# A nanobody against a LAGLIDADG domain protein, mutation by mutation

A leucine projected from a loop of the target, and the starting nanobody surrounded it with framework and CDR3 side chains. Nearby lay hydrophobic strand residues and helices bearing arginines. The target was a homing endonuclease LAGLIDADG domain-containing protein from Chloroflexota, possibly just one domain of it.

Target sequence: MQKVYLRNKPKQVAEYPSLANEKILHFSLQDSLPAGHTLVLNTTFGTLSYLSCENGMPRLVRQEQFTNTEMSVLMPLLEMFPYYCPYEVLYGSFYGDGKISEANTARGRERLEQAEIEGTWDQELRPIRCALSRTRLKIRAFGIDISSILATGYILLVSGQSIREEAMSR

Starting nanobody: EVQLVESGGGLVQPGGSLTLSCAASGFTVSSYNMAWYRQAPGKKRELVAFISTLGITIYMDSVKGRFTISRDNAKNSVYLQMNSLRAEDTAVYYCAANDSDDDFDSWGQGTLVTVSS

Here is the predicted structure of the unmutated complex.
Amino acid sequence: MQKVYLRNKPKQVAEYPSLANEKILHFSLQDSLPAGHTLVLNTTFGTLSYLSCENGMPRLVRQEQFTNTEMSVLMPLLEMFPYYCPYEVLYGSFYGDGKISEANTARGRERLEQAEIEGTWDQELRPIRCALSRTRLKIRAFGIDISSILATGYILLVSGQSIREEAMSR
Amino acid sequence: EVQLVESGGGLVQPGGSLTLSCAASGFTVSSYNMAWYRQAPGKKRELVAFISTLGITIYMDSVKGRFTISRDNAKNSVYLQMNSLRAEDTAVYYCAANDSDDDFDSWGQGTLVTVSS
Repeated sequence: MQKVYLRNKPKQVAEYPSLANEKILHFSLQDSLPAGHTLVLNTTFGTLSYLSCENGMPRLVRQEQFTNTEMSVLMPLLEMFPYYCPYEVLYGSFYGDGKISEANTARGRERLEQAEIEGTWDQELRPIRCALSRTRLKIRAFGIDISSILATGYILLVSGQSIREEAMSR
Repeated sequence: EVQLVESGGGLVQPGGSLTLSCAASGFTVSSYNMAWYRQAPGKKRELVAFISTLGITIYMDSVKGRFTISRDNAKNSVYLQMNSLRAEDTAVYYCAANDSDDDFDSWGQGTLVTVSS
């Protein structure tokens, strides 16, 4: 089961440049998936595929389509896993066409700080919460949930159990 | 009526232990994310520990290995076991609950923990 410690500072993790620049991204979720299982995201088409590689042969277990808006919140959640994703990172990605960058995060932070001062915090986050809700419904098919951490951000929660293929046979 | 009631706070010496309790009424703790937050004087409230509906736990880095969050569904309660306490842990501790969509949230009134020699 996933156990996460909040960081005092973001840890500099070596990026996978080919993953960040490719149309196809692979996520092992730091071994939170069963052995031989992986997630593959096609960023051009917004397609997330759950693959099992048992007996040396990859097999498609489940697949789901995400809109550009849903991708813009899903990407930072996947990138931050197993850690939570702060509101400013989600905001920056949502309004930055899914691009996760320090510049977008800083802009998101500034906007959310101003929204708190103006009393418009809930209004500013509503489109992002709507996108998260839609994304949550789709990603549950993969044994993955998106959970709110009150006053903090959002996190992916992974059960680690294999998912069933039954719905994919059609 | 939804209510969260914290108890177990008090004065303790550095290196000591306390167990905080949070009794819930009006909802089932197994159906919601549960968390402990703390607020020291002059500081913002911060997340200390979180437990999801699936039992996945999250801890702030400074309490790693010292604090444990747990849920007792039979008693409809959540606990924070605090060991190896330090002066920096002095704060009002709040129990909180929310759902995954943020359609529901609830906060307790808080319990004071003072770590002092």

All structures and binding changes here were computed, and none was measured. Numbering runs sequentially along each chain and follows no antibody scheme. Mutations were always in the binder, and each candidate was compared with the baseline, the best design up to that point.

## Candidate 1: F50L, I58L and Y59L

In CDR2, F50 rested on target I149, and I58 on target V4, L6 and I155. Y59 paired its backbone with target V4 and L6 and lay against Y5. The mutated binder was predicted to grip the target less tightly. The pose shifted, L50 and L59 only grazed the target, and L58 exchanged L6 for L157. Losing the aromatic rings may have loosened the fit.

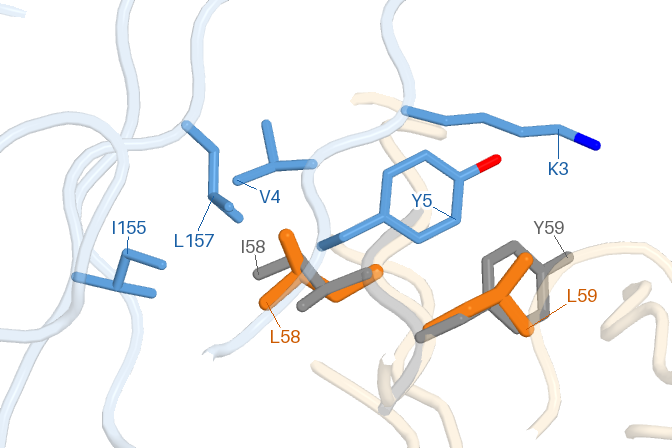
I58L and Y59L near target V4, Y5 and I155, with the old binder laid onto the new pose, old side chains gray, new ones orange and target residues blue. In every panel, a dashed line is a polar contact in that particular model; only those that persist from model to model count as bonds in the text.

## Candidate 2: I58K and N98D

I58 lay among target V4, L6 and I155, while N98 in CDR3 hydrogen-bonded to target S148 and touched L150. With these mutations, the modelled complex was weaker. In a shifted pose, K58 touched I155 and L157, and D98 bonded to S148 and the L150 backbone. Placing charges beside hydrophobic residues probably carried a cost.

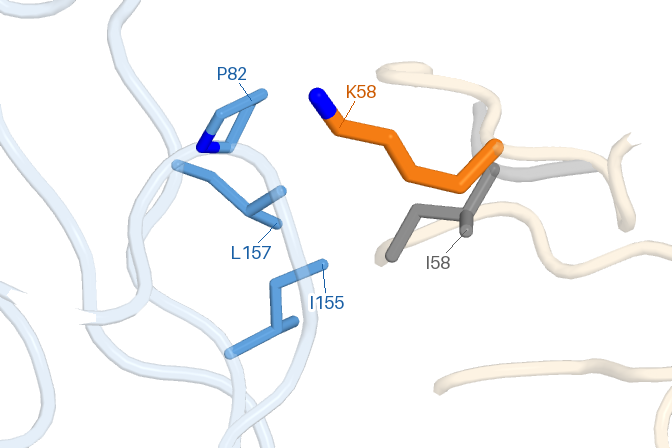
I58K near target P82, I155 and L157, with the old binder laid onto the new pose.

## Candidate 3: S100G and D102K

In CDR3, the S100 backbone bonded to target R136, and D102 to target S148 and Y154. The predicted effect on binding was strongly unfavorable. No reliable pose emerged. Charge reversal near the target's arginines was a plausible cause, although it was not tested alone.

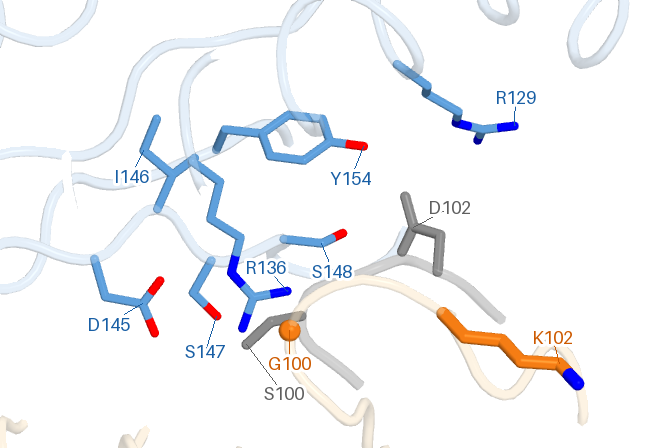
S100G and D102K with target R129, R136, S148 and Y154.

## Candidate 4: T57W, N98K and S100Q

T57 in CDR2 paired its backbone with target V4, N98 bonded to target S148, and S100 lay against target R136. This candidate was classed as sharply reducing predicted affinity. Its placement was too uncertain to assign contacts. Extra bulk, or a positive charge near the arginines, could have been responsible.

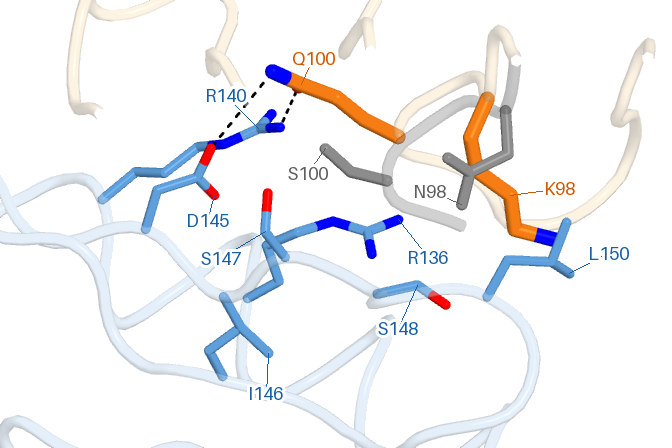
S100Q and N98K with target R136, S148 and L150.

## Candidate 5: S52M, I56S and D101Y

In CDR2, S52 grazed target L157, and I56 touched Q2 and L157. D101 in CDR3 formed a salt bridge with target R136. This form was predicted to grip about as tightly as the baseline, which was kept. M52 reached target I155 and L157, S56 bonded to the Q2 backbone, and Y101 lay against R136 and R140, bonding to the latter. These gains may have offset the lost salt bridge and packing.

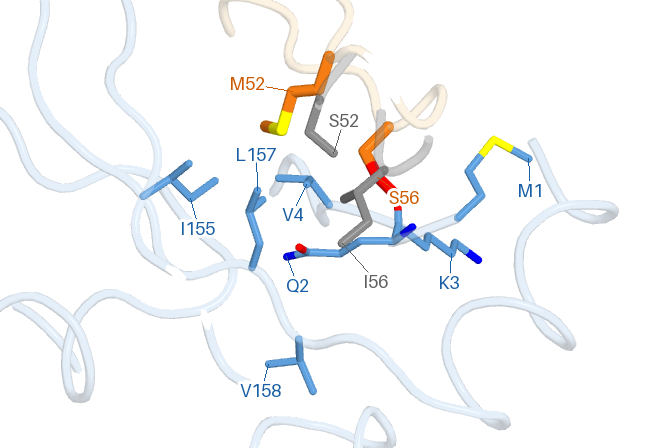
I56S and S52M near target Q2, I155 and L157.

## Candidate 6: I58V and D102I

I58 touched target V4, L6 and I155, and D102 bonded to target S148 and Y154. When both were mutated, the computed complex was weaker. V58 no longer reached I155, I102 found no stable partner, and binder N98 and S100 lost hydrogen bonds. Reduced packing and a less anchored CDR3 may both have contributed.

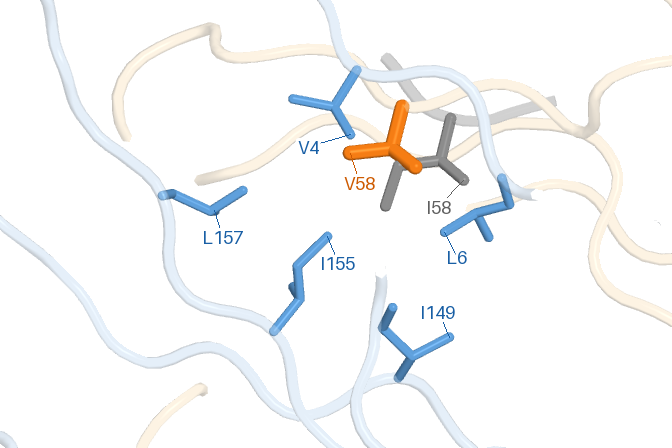
I58V near target V4, L6 and I155.

## Candidate 7: I58S and S100V

I58 covered the hydrophobic patch around target V4, and S100 sat against target R136. The effect on predicted binding was very unfavorable, and no dependable pose was found. Serine would cover the patch poorly, while a branched valine might crowd position 100.

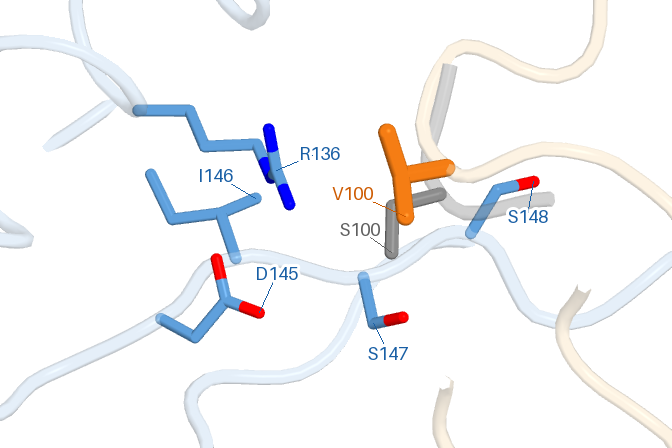
S100V with target R136, S147 and S148.

## Candidate 8: I56V, D101N and D102N

I56 touched target Q2 and L157, D101 paired with target R136, and D102 bonded to target S148 and Y154. The candidate was roughly neutral for predicted affinity and was not adopted. V56 kept L157, both asparagines made only glancing contacts, and S100 traded its R136 bond for backbone pairing with S148. The acidic charges thus seemed dispensable in this combination.

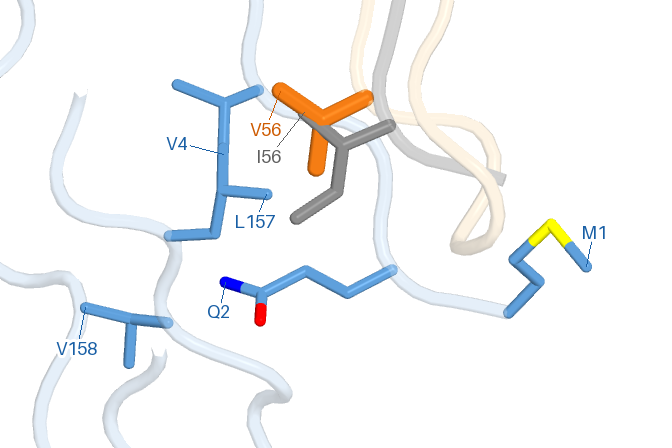
I56V near target Q2, V4 and L157.

## Candidate 9: F50R and A97F

F50 lay on target I149, and A97 in CDR3 brushed target L150. This form was expected to grip far less tightly. It could not be placed with confidence. A charge against I149, or a large ring in an alanine's space, might have disrupted the fit.

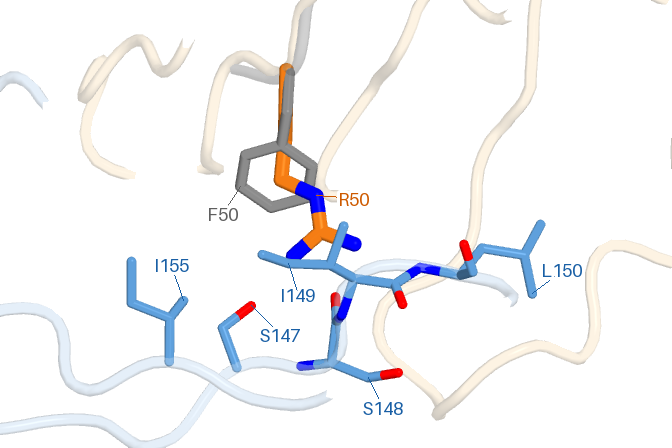
F50R near target S147, I149 and I155, with the variant laid onto the earlier design's pose.

## Candidate 10: F50H, I56L and N98D

F50 touched target I149, I56 target Q2 and L157, and N98 target S148 and L150. With these mutations, the modelled complex was much weaker and had no trustworthy pose. Greater polarity beside I149 and L150 was one possible explanation.

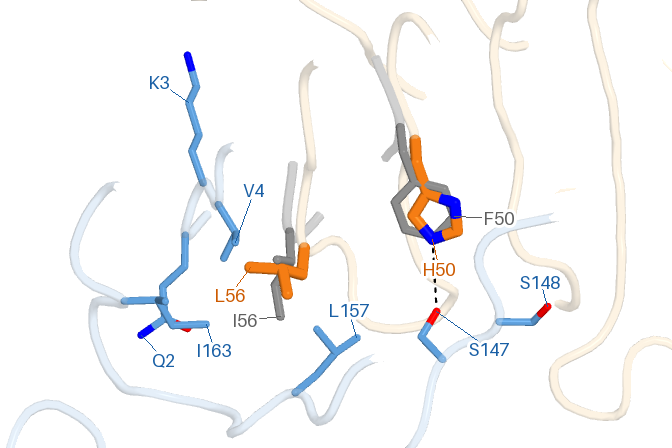
I56L and F50H with target Q2, S147 and L157.

## Candidate 11: S52V and A96I

S52 skimmed target L157, and A96 in CDR3 skimmed target L150. The computed effect on binding was unfavorable. V52 settled against L157 while I96 remained marginal. Binder D102 lost its bonds to S148 and Y154, and S100 switched its backbone bond from R136 to S148, suggesting that added bulk had disturbed CDR3.

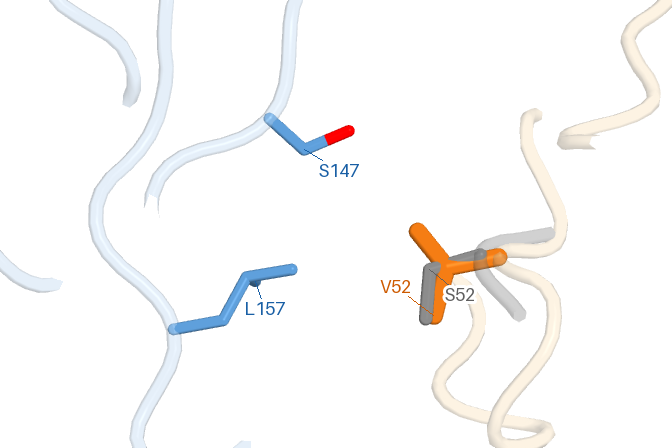
S52V near target S147 and L157.

## Candidate 12: N33G and Y59W

N33 in CDR1 bonded to target S147 and the S148 backbone, and Y59 ran alongside target V4, Y5 and L6. The pair was predicted to reduce affinity. G33 made no lasting contact, and W59 only brushed K3, V4 and L6. The loss of hydrogen bonds with little in return probably explained the decline.

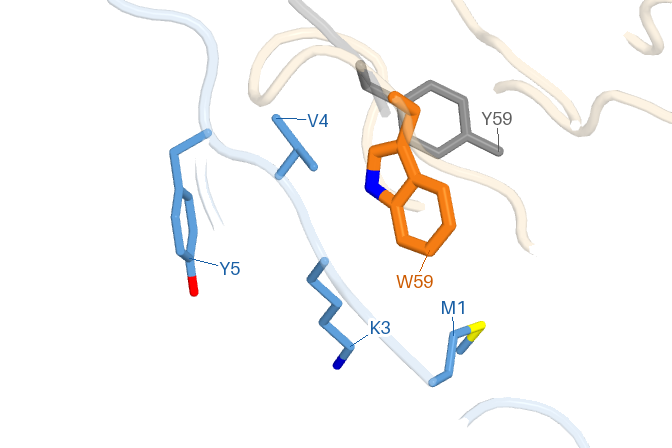
Y59W near target K3, V4 and Y5.

## Candidate 13: L54Q and N98F

L54 in CDR2 grazed target M1, while N98 bonded to target S148 and touched L150. This form was predicted to grip more tightly and became the baseline. F98 lay across S148, I149 and L150, and binder S100 gained bonds to S147 and the S148 backbone. Since Q54 merely brushed target S159, the ring on this largely hydrophobic stretch was the likelier contributor, though neither mutation was isolated.

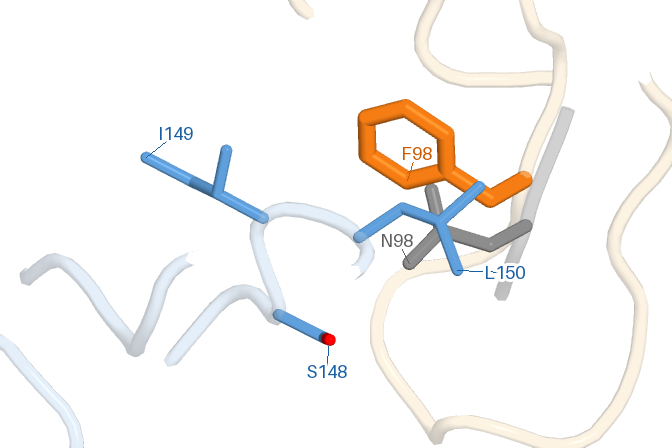
N98F near target S148, I149 and L150.

## Candidate 14: S52F and S100L

S52 scarcely reached target L157, whereas S100 now engaged target R136, S147 and S148. When both were enlarged, the predicted complex was far weaker, and its pose was unresolved. Leucine may have prevented the close approach of CDR3, and phenylalanine may have crowded CDR2.

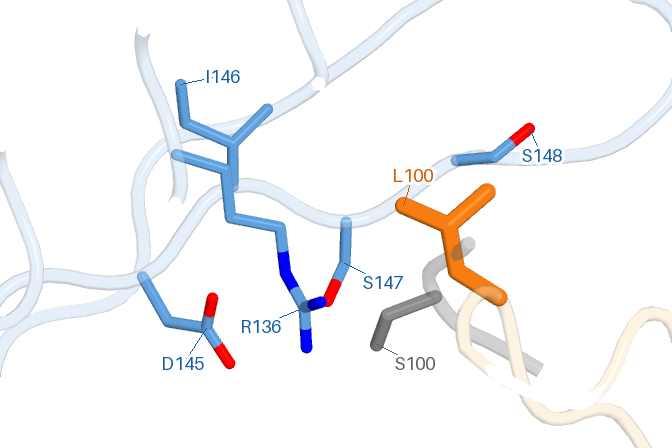
S100L with target R136, S147 and S148.

## Candidate 15: I56V, I58L and S100G

In the baseline, I56 touched target L157, I58 touched target L6 and I155, and S100 bonded to target R136, S147 and S148. The predicted effect on binding was favorable, and all three mutations were carried forward. V56 kept L157, L58 met target Y83 and Y84, and G100 retained the backbone bonds to R136 and S148.

Position 100 apparently needed no side chain. I58L and S100G had each appeared in a losing candidate, which showed why a group's result could not be assigned to each member.

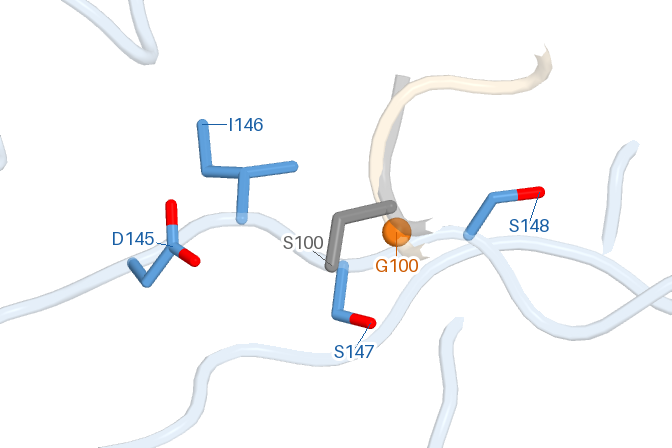
S100G near target I146, S147 and S148.

## Candidate 16: F50Y and D105N

F50 rested on target I149, and D105 in CDR3 on target L150. The candidate was classed as enhancing predicted affinity and became the baseline. Both new residues kept the same partners, so the contacts did not explain the gain. Removing a charge beside L150 while preserving the ring on I149 may have helped.

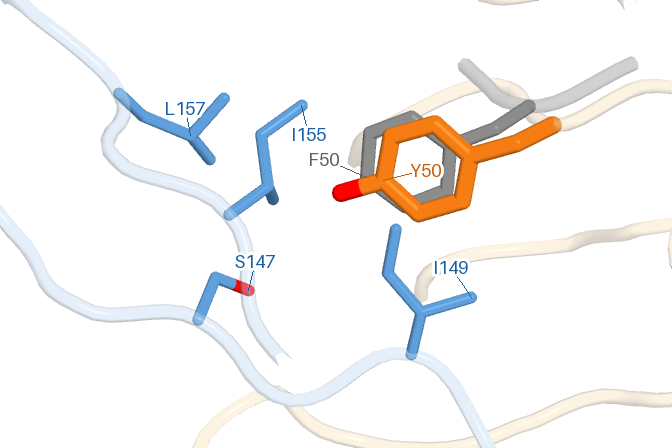
F50Y near target S147, I149 and I155.

## Candidate 17: Q54E and G100K

Q54 lightly touched target M1, and the G100 backbone bonded to target R136 and S148. This form was predicted to grip far less tightly. E54 had no stable contact. K100 kept the backbone bonds and formed a salt bridge with target D145, but sat close to the positive R140. Binder D101 lost its bridge to R140, and D102 exchanged its bonds to S148 and Y154 for a bridge to R129. Repulsion and rearrangement probably outweighed the new ion pairs.

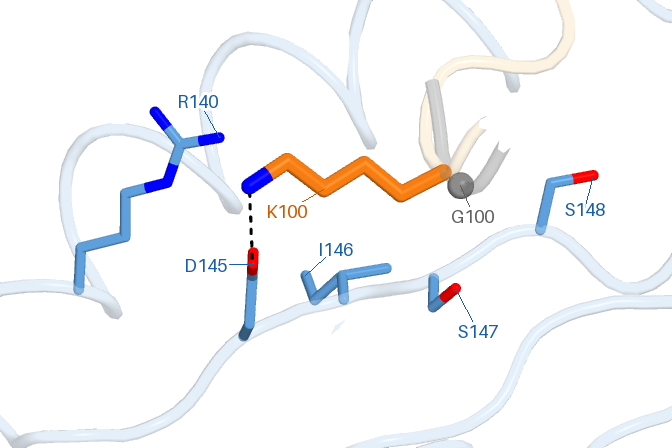
G100K near target R140, D145 and S148.

## The final design

The best design was candidate 16, carrying F50Y, L54Q, I56V, I58L, N98F, S100G and D105N. It was predicted to bind far better than the start, with a confidently modelled interface.

Final sequence: EVQLVESGGGLVQPGGSLTLSCAASGFTVSSYNMAWYRQAPGKKRELVAYISTQGVTLYMDSVKGRFTISRDNAKNSVYLQMNSLRAEDTAVYYCAAFDGDDDFNSWGQGTLVTVSS

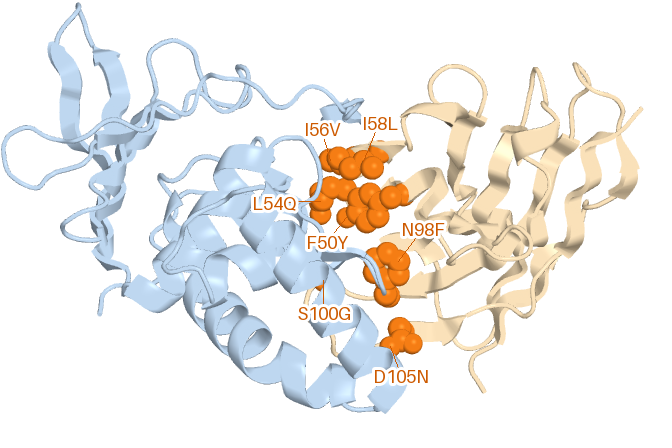
The whole final complex, with the target pale blue, the binder pale orange and the side chains that differ from the start as orange spheres.

## What this target wanted from a binder

The predictions favored hydrophobic and aromatic cover for target I149 and L150. Binder Y50 and F98 supplied it, joined by neutral N105 and by framework Y37, L47 and W107, which were never varied. Aliphatic residues suited binder positions 56 and 58, ending against target L157 and the Y83 and Y84 pair respectively.

Along the target's S148 strand, the predictions favored glycine or serine at binder position 100, where the backbone made hydrogen bonds. Binder D101 paired with target R136 and R140, and D102 with target S148 and Y154, although neutral polar replacements were tolerated in some combinations.

Because mutations always came in groups, the warnings remained inferences. The predictions argued against anything larger than serine at binder position 100, a charge at 58 or 98, lysine or isoleucine at 102, replacing Y59, and departing from phenylalanine or tyrosine at 50.